Designing a small binder for an OsmC family peroxiredoxin

The starting design is a 64-residue minibinder against an OsmC family peroxiredoxin from a Thorarchaeota archaeon. Nothing here has been measured: all structures and outcomes are computed predictions.

Target sequence: MGQNLNIRSVRDRFGERFSKRALARCGPILFSAWIQSRNVVNHLSEDSQNFDVRLTWTGGKSGDVKVKHKSTIKIGTPPGFKGEDKFHSPEDLFVASATACYMSGFVEFTKKMHISFKSFECDSTVKLESVGRSYEITRIDMKARVVVESESLKGKIERALELAAKYCFVGNSMKCPITHKIEVVVE

Starting binder: SIEEYFTEEELELLKKMPHEVASEVVAEKMRVLGENGVDGFFKGYTDEDLLEIADSFIEYLKNQ

The two are predicted to dock like this:
């Protein structure tokens, strides 16, 4: 009675990779019930999100980028001969956004994999060059260094870095190729 | 953490399953969470990547 689950439906959900032994060990009824109990717990997200910024021109090629509840990002170089504040270029922000996404993804994958690390840093370079009659950002090179507690963590941390590179949605939205060099060091 | 999407009873069941079976269960759970738009889970993960993440989680769970 209770084992008449739709075996074809289970195969379709897992493809052909879910073995008969795994299905038999779970029991079709228990597995189906367990999966279904989690399907309706929380469906509050949407397929898209908006992120808003406001830029106000401040003279010359300078401006202030404001995001609600966050510190101002200063763009460009102010005119004058007083000591100058260093401002961020559009290219700086372009490579910084990809680098931040890479770090955030890495942290998230380590949490999902339940592995730890001591530190993360990433030095990135963005290349702007002449292409045809215009200029383009033609590549980003990222060099990540992760410190781990033991040698046994190196392989899993390297895989988390690979996943972070693969699923970096900011980097994946960029036209230019991005390379990732990694160094995982035991301390 | 993936742990928050399982009850304590479910976590104990996962500990008792053979590793390969437990990893397939966790991978399917993550896939479903992504399909349902649960924060922190993404529709676009490949099955191979889900299994790799699940494998690492199950290794942790069974070695506590």
């Amino acid at each position: 009675m209770g084992q008449n689950l739709n075996i074809r439906s289970v195969r379709d959900r897992f493809g052909e990779r879910f073995s008969k032994r795994a299905l038999a060990r779970c029991g079709p009824i228990l597995f189906s019930a367990w999966i279904q109990s989690r399907n309706v717990v929380n469906h509050l997200s949407e397929d898209s999100q908006n992120f808003d910024v406001r830029l106000t021109w401040t003279g010359g090629k300078s401006g202030d980028v404001k995001v609600k509840h966050k510190s101002t990002i200063k763009i460009g170089t102010p005119p004058g001969f007083k000591g100058e504040d260093k401002f961020h270029s559009p290219e700086d922000l372009f490579v910084a956004s990809a680098t931040a996404c890479y770090m955030s993804g890495f942290v998230e994958f380590t949490k999902k994999m339940h592995i730890s690390f001591k530190s993360f840093e990433c030095d990135s370079t963005v290349k702007l060059e002449s292409v045809g009659r215009s200029y383009e950002i033609t590549r980003i090179d990222m060099k990540a260094r992760v410190v781990v507690e033991s040698e046994s963590l190196k392989g899993k941390i390297e895989r988390a870095l690979e996943l972070a590179a693969k699923y970096c949605f900011v980097g994946n939205s960029m036209k230019c190729p991005i390379t990732h060099k990694i160094e995982v060091v035991v301390e | 953490s993936i742990e928050e999407y399982f009850t304590e009873e479910e976590l104990e069941l996962l500990k008792k399953m053979p590793h390969e079976v437990a990893s397939e269960v966790v991978a399917e759970k993550m896939r479903v969470l992504g399909e349902n738009g649960v924060d922190g889970f993404f529709k676009g993960y490949t099955d191979e990547d889900l299994l790799e993440i699940a494998d690492s989680f199950i290794e942790y769970l069974k070695n506590q």

The binder's third helix lies along target F109, M113, H114 and L163, with salt bridges to target K156, R159 and K166. The preceding loop meets target K112 and Y167, while the first two helices reach target F31, W34, R38 and N39. Each round changes the running best, initially this design.

Problem. Binder Y60, in helix 3, rests against target H114. Is the Y60L variant predicted to be the better binder?

Solution. No, it is predicted to be far worse. Leucine touches target H114, I115 and K156, and the binder shifts, losing E10's contacts with target W34 and R38. A flat ring may suit the histidine better than a branched chain does.

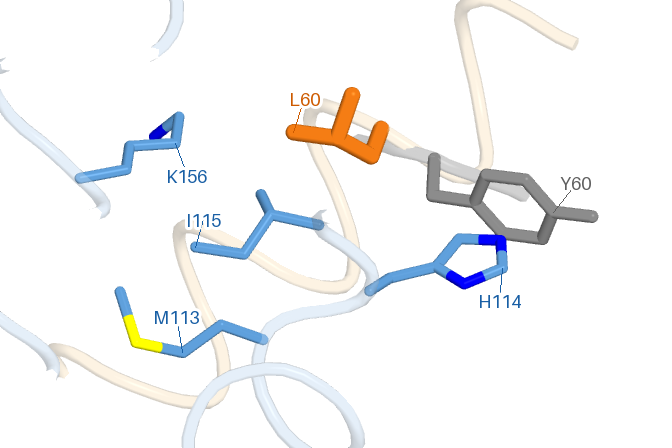
Y60L beside target H114, I115 and K156, with the old side chain gray, the new one orange and target residues blue. Throughout, dashed lines are the polar contacts of just the one model drawn; the text follows the consensus of the predictions, so the two can differ.

Problem. Binder E24, in helix 2, has no stable contact. In helix 3, I53 nestles among target F109, K112, M113 and L163, and S56 hydrogen-bonds to target K156 and the M113 backbone. Rate E24Y with I53L and S56Q: helps, hurts, or neutral?

Solution. The set hurts predicted binding greatly, leaving no reliable placement. Reshaping two closely fitted helix 3 residues may be responsible, though no change is tested alone.

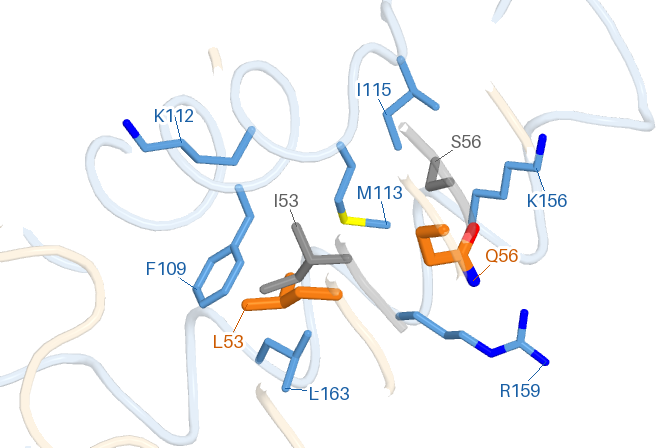
I53L and S56Q near target F109, K112, M113, K156 and L163.

Problem. Neither binder E24 nor D47, in helix 3, holds a lasting contact. Does E24D with D47E represent a predicted improvement?

Solution. No; modelled binding is about the same. D24 forms a salt bridge with target R21, while E47 finds no steady partner. The binder shifts and loses contacts with target F31, W34 and R38, perhaps offsetting the gain.

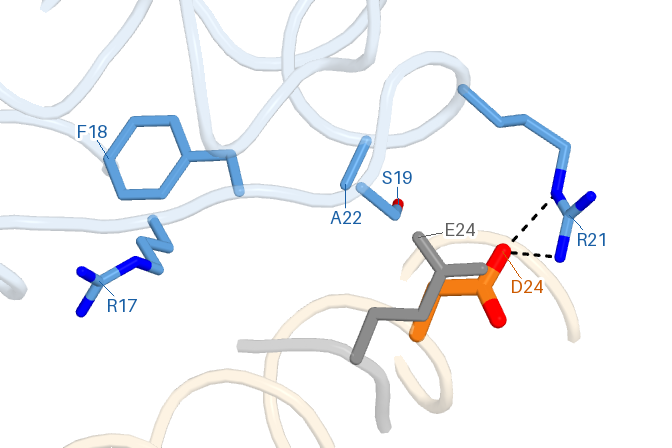
E24D near target F18, R21 and A22.

Problem. Binder Y60 still lies against target H114. Following Y60W, how does predicted binding compare with the running best?

Solution. It is better, and Y60W is carried forward. Tryptophan keeps the histidine contact, and the binder shifts so that L13, M17 and E28 meet target I29, L30 and W34, respectively. Given the leucine result, a broad aromatic face seems to suit this position.

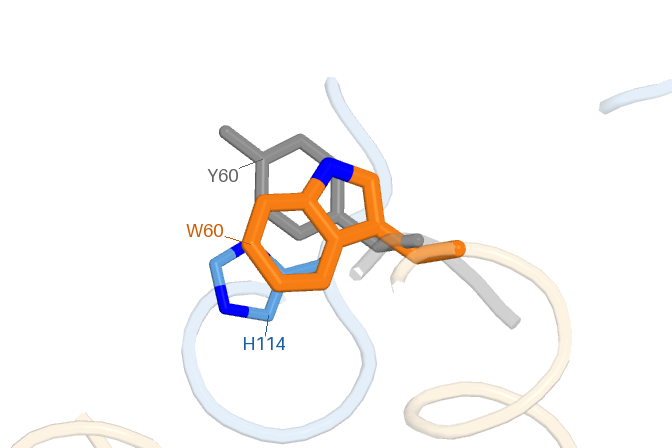
Y60W beside target H114.

Problem. Binder N36, in helix 2, grazes target S37 and L44, and loop residue G37 brushes target N42, H43 and L44. What is the impact of N36E with G37T on predicted binding strength?

Solution. It decreases sharply. E36 meets target V41 and T37 skims target H43, but the binder moves and loses its contacts with target I29 and L30. Branched threonine may fit this turn poorly, or the added charge may be unwelcome.

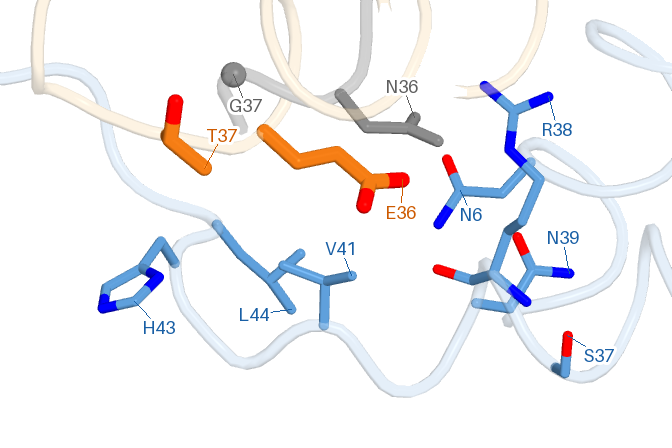
N36E and G37T near target S37, V41, H43 and L44.

Problem. In the binder's loops, E3 hydrogen-bonds to target H114 and M17 leans on target L30; L33, in helix 2, has no regular partner. Could you tell me whether E3S, M17W and L33F together improve predicted affinity?

Solution. No, it drops steeply, and no dependable pose emerges. Serine may be too short to reach the histidine, or the new rings too bulky.

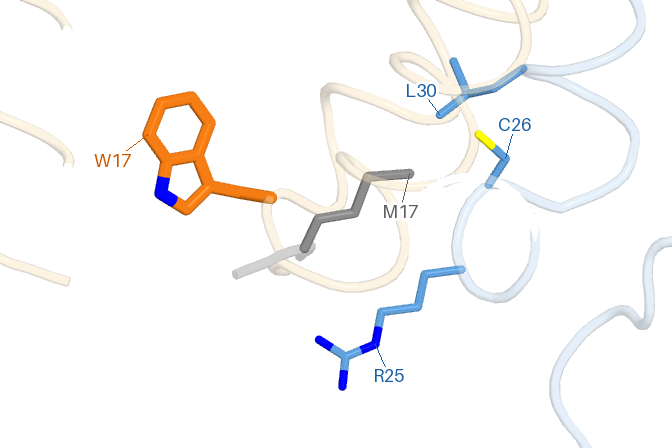
M17W laid onto the earlier design's pose, near target R25, C26 and L30.

Problem. Binder L13, in helix 1, touches target I29, and F57, in helix 3, touches target H114. Is the variant with L13F and F57R predicted to bind better?

Solution. No, far worse. F13 meets target C26 instead, while R57 keeps the histidine contact and hydrogen-bonds to the backbone of target K111 and K112. Binder I2 and E28 lose their contacts with target K112 and W34. A positive charge beside two lysines may be costly, though F13 could equally be responsible.

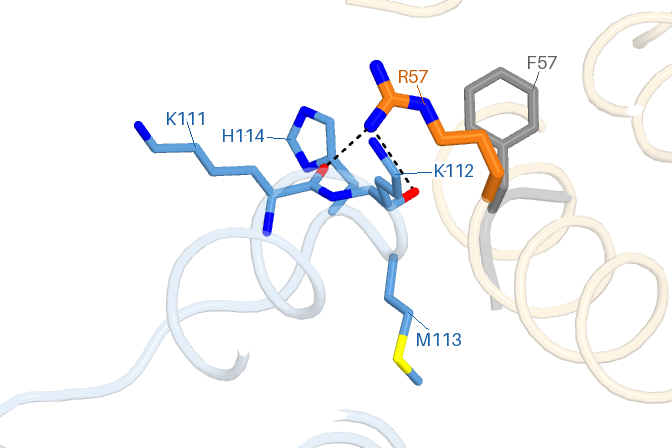
F57R beside target K111, K112 and H114.

Problem. Binder E28, in helix 2, lies against target W34, G37 grazes the target's N42 loop, and S56 bonds to target M113 and K156. Rate E28I with G37W and S56D: helps, hurts, or neutral?

Solution. The set hurts badly in the prediction, which yields no trustworthy arrangement. Partly burying a charge against target M113 is one possible cause among three changes.

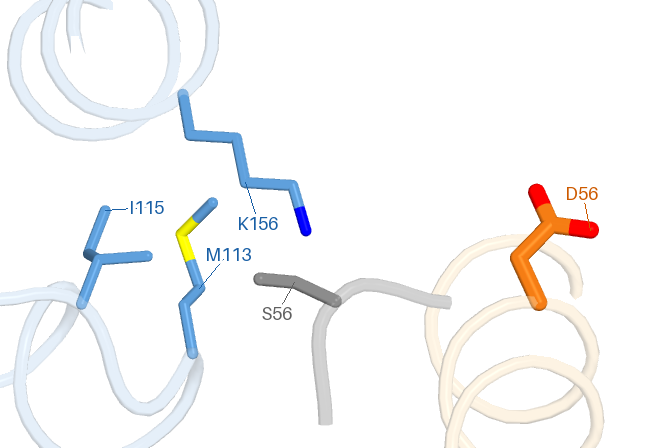
S56D laid onto the earlier design's pose, near target M113, I115 and K156.

Problem. Binder M17 sits against target L30. Does M17Q represent an improvement in predicted binding?

Solution. No, a regression. Glutamine still reaches target L30, and binder E24 gains a salt bridge with target R21. A polar amide is probably a poorer partner for leucine than nonpolar methionine is.

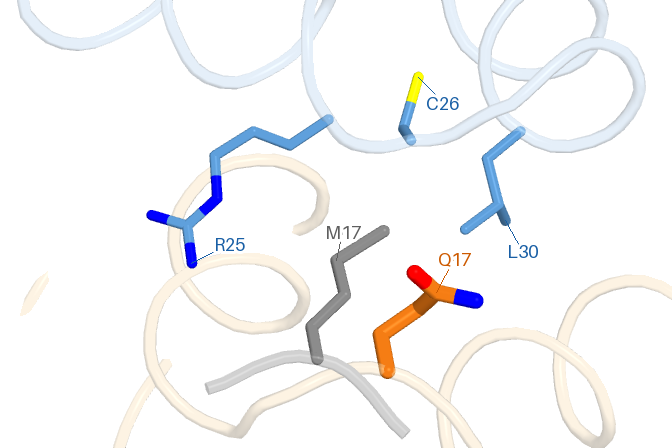
M17Q beside target R25, C26 and L30.

Problem. In binder helix 1, E10 skims target S32 and A33, L13 contacts target I29, and L14 has no steady partner. Following E10R, L13M and L14E, how does predicted binding compare with the running best?

Solution. It is far worse, with no convincing docked position. Reversing one charge and adding another might disturb the helix, but there are no contacts to confirm this.

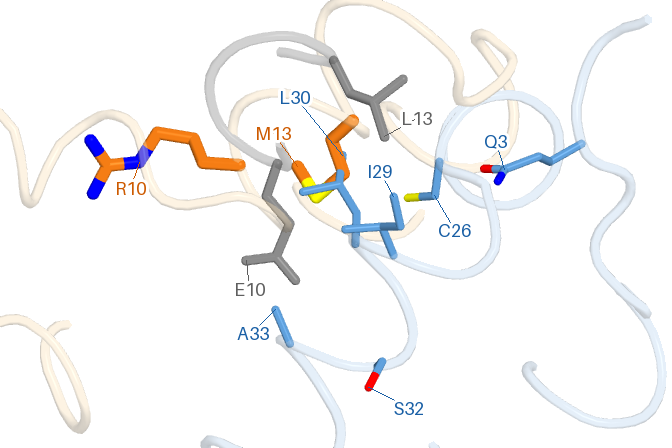
E10R and L13M laid onto the earlier design's pose, near target I29, L30, S32 and A33.

Problem. Binder L13 remains against target I29. What is the impact of L13G on predicted binding strength?

Solution. It decreases. Glycine only grazes target L30, and contacts around binder F41 and F42 rearrange. Removing the side chain probably sacrifices packing and loosens the helix.

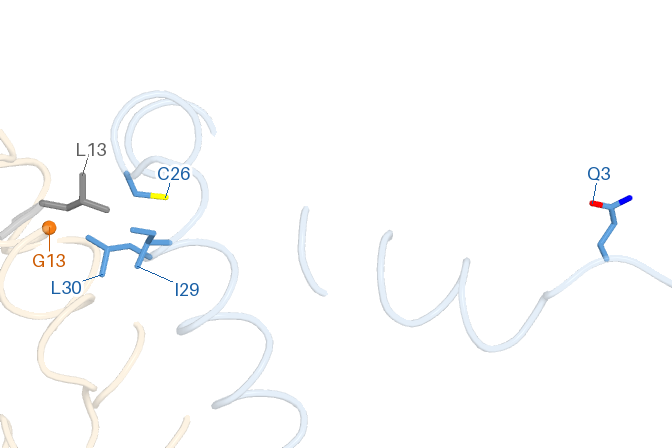
L13G near target C26, I29 and L30.

Problem. Binder L13 touches target I29, and loop residue Y45 lies against target F109 and Y167. Do L13E and Y45M together improve predicted affinity?

Solution. Yes, it improves, and both are kept. E13 hydrogen-bonds to the backbone of target G27, I29 and L30, while M45 retains both aromatic partners. The binder shifts, and its D39 pairs with target K112. A carboxylate suits exposed backbone NH groups and flexible methionine fits against rings, so either change could contribute.

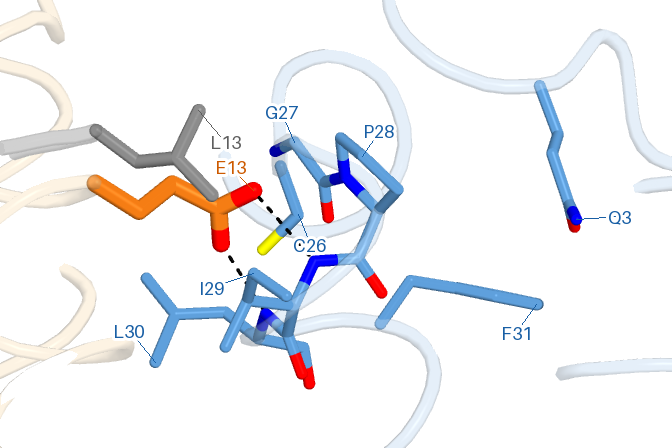
L13E beside target G27, I29 and L30.

Problem. Binder E28 now touches target F18, loop residue T46 makes a backbone hydrogen bond to target Y167, and E52, in helix 3, forms a salt bridge with target R159. Is the variant with E28K, T46D and E52V predicted to be the better binder?

Solution. Yes, and all three carry forward. K28 lies against target F14 and W34, D46 keeps the backbone bond and adds a salt bridge to target K166, and V52 touches target R159 without a charge pair. Lysine's long chain against the rings and the new salt bridge plausibly outweigh the losses, which include binder E13's bond to target G27.

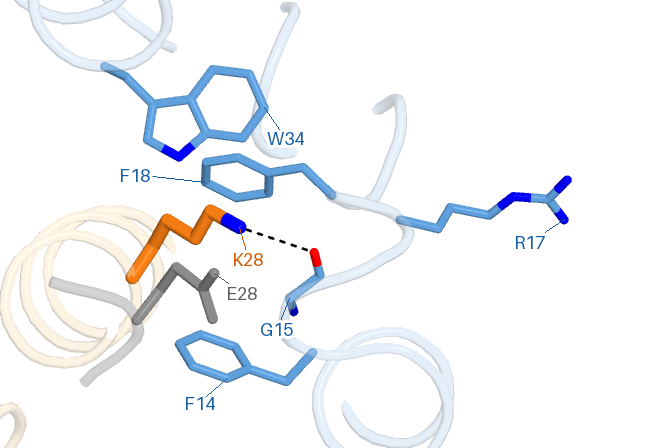
E28K among target F14, F18 and W34.

Problem. Binder E20, in helix 2, hydrogen-bonds to the target L5 backbone, loop residue F41 contacts target E108, F109 and K112, and W60 meets target H114. Rate E20K with F41Y and W60Y: helps, hurts, or neutral?

Solution. The set hurts predicted binding severely. Y41 additionally reaches target Y167 and F169, and Y60 hydrogen-bonds to target H114, but K20 loses its partner. The shifted pose also brings binder D39 near like-charged target E108. Undoing the earlier tryptophan gain probably accounts for part of the fall.

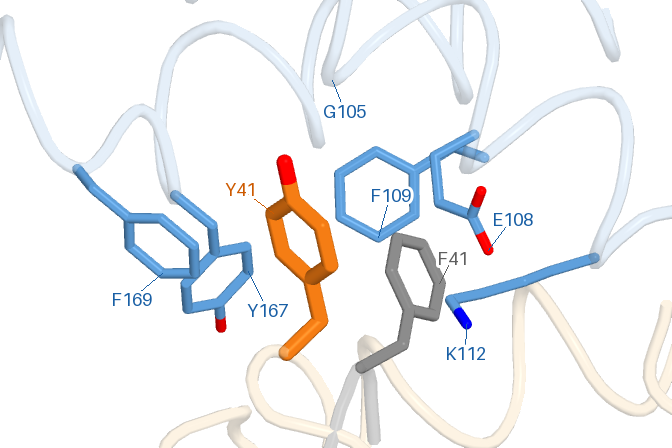
F41Y among target E108, F109, K112, Y167 and F169.

Problem. Binder G37 just brushes target N42. Does G37H represent a predicted improvement?

Solution. No; computed binding is about level, so glycine stays. Histidine hydrogen-bonds to target D47, while binder V21 loses touch with target A22. An exposed hydrogen bond may add little because water competes for it.

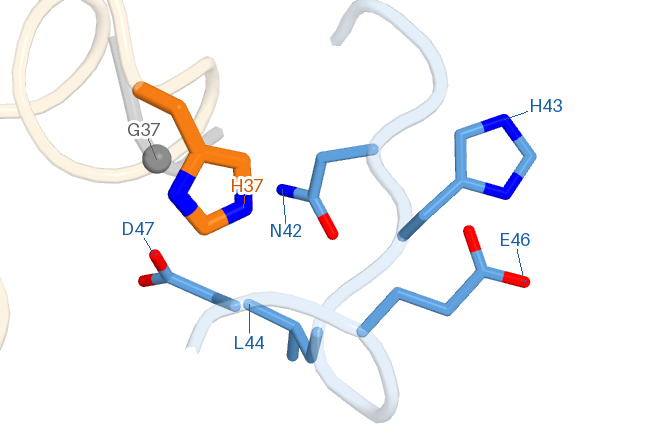
G37H near target N42 and D47.

Problem. Binder M45 contacts target F109 and Y167, and I53 contacts target F109, K112 and M113. Following M45L and I53Q, how does predicted binding compare with the running best?

Solution. It is worse. L45 keeps both partners, while Q53 loses target K112. A polar amide in this largely nonpolar patch is the likelier cause, though the changes are not separated.

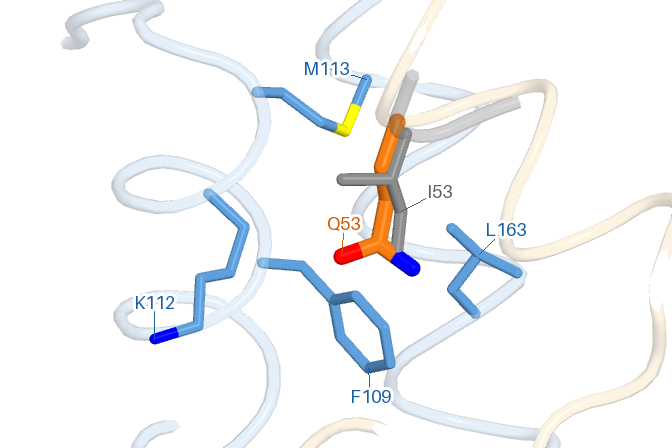
I53Q among target F109, K112, M113 and L163.

The overall best comes from round 13 and carries L13E, E28K, Y45M, T46D, E52V and Y60W. It is predicted to bind far better than the start, with a confidently modelled interface.

Final binder: SIEEYFTEEELEELKKMPHEVASEVVAKKMRVLGENGVDGFFKGMDDEDLLVIADSFIEWLKNQ

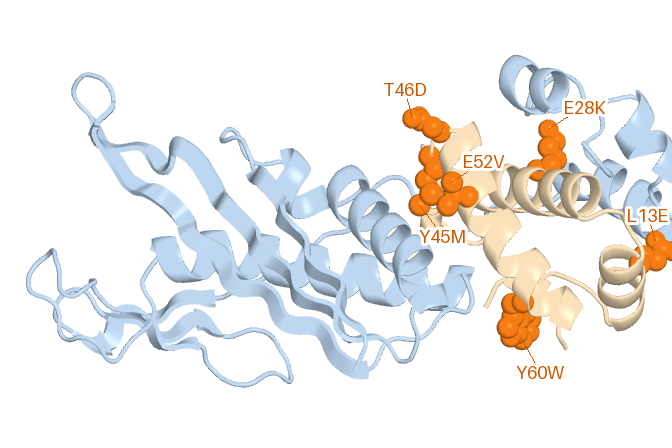
The whole final complex, with the target pale blue, the binder pale orange and side chains that differ from the start as orange spheres.

The predictions favor nonpolar binder residues F41, M45 and I53 around target F109, and a small S56 bonding to the target M113 backbone. Beside target H114 they favor aromatic F57 and, most clearly, tryptophan at 60. Acidic binder residues D39, D46, D49 and E59 complement the target's lysines K112, K166 and K156. Across the interface, the favored design places M17 and E13 against target L30, K28 along target F14 and W34, and E20 at the target L5 backbone, although E13 and K28 were tested only alongside other changes.

Single changes argue against leucine at binder position 60, glutamine at 17 and glycine at 13. Combined changes suggest, less firmly, leaving binder I53, S56 and F57 alone. Extra polar contacts at the rim, such as those to target R21 or D47, bring no predicted net gain.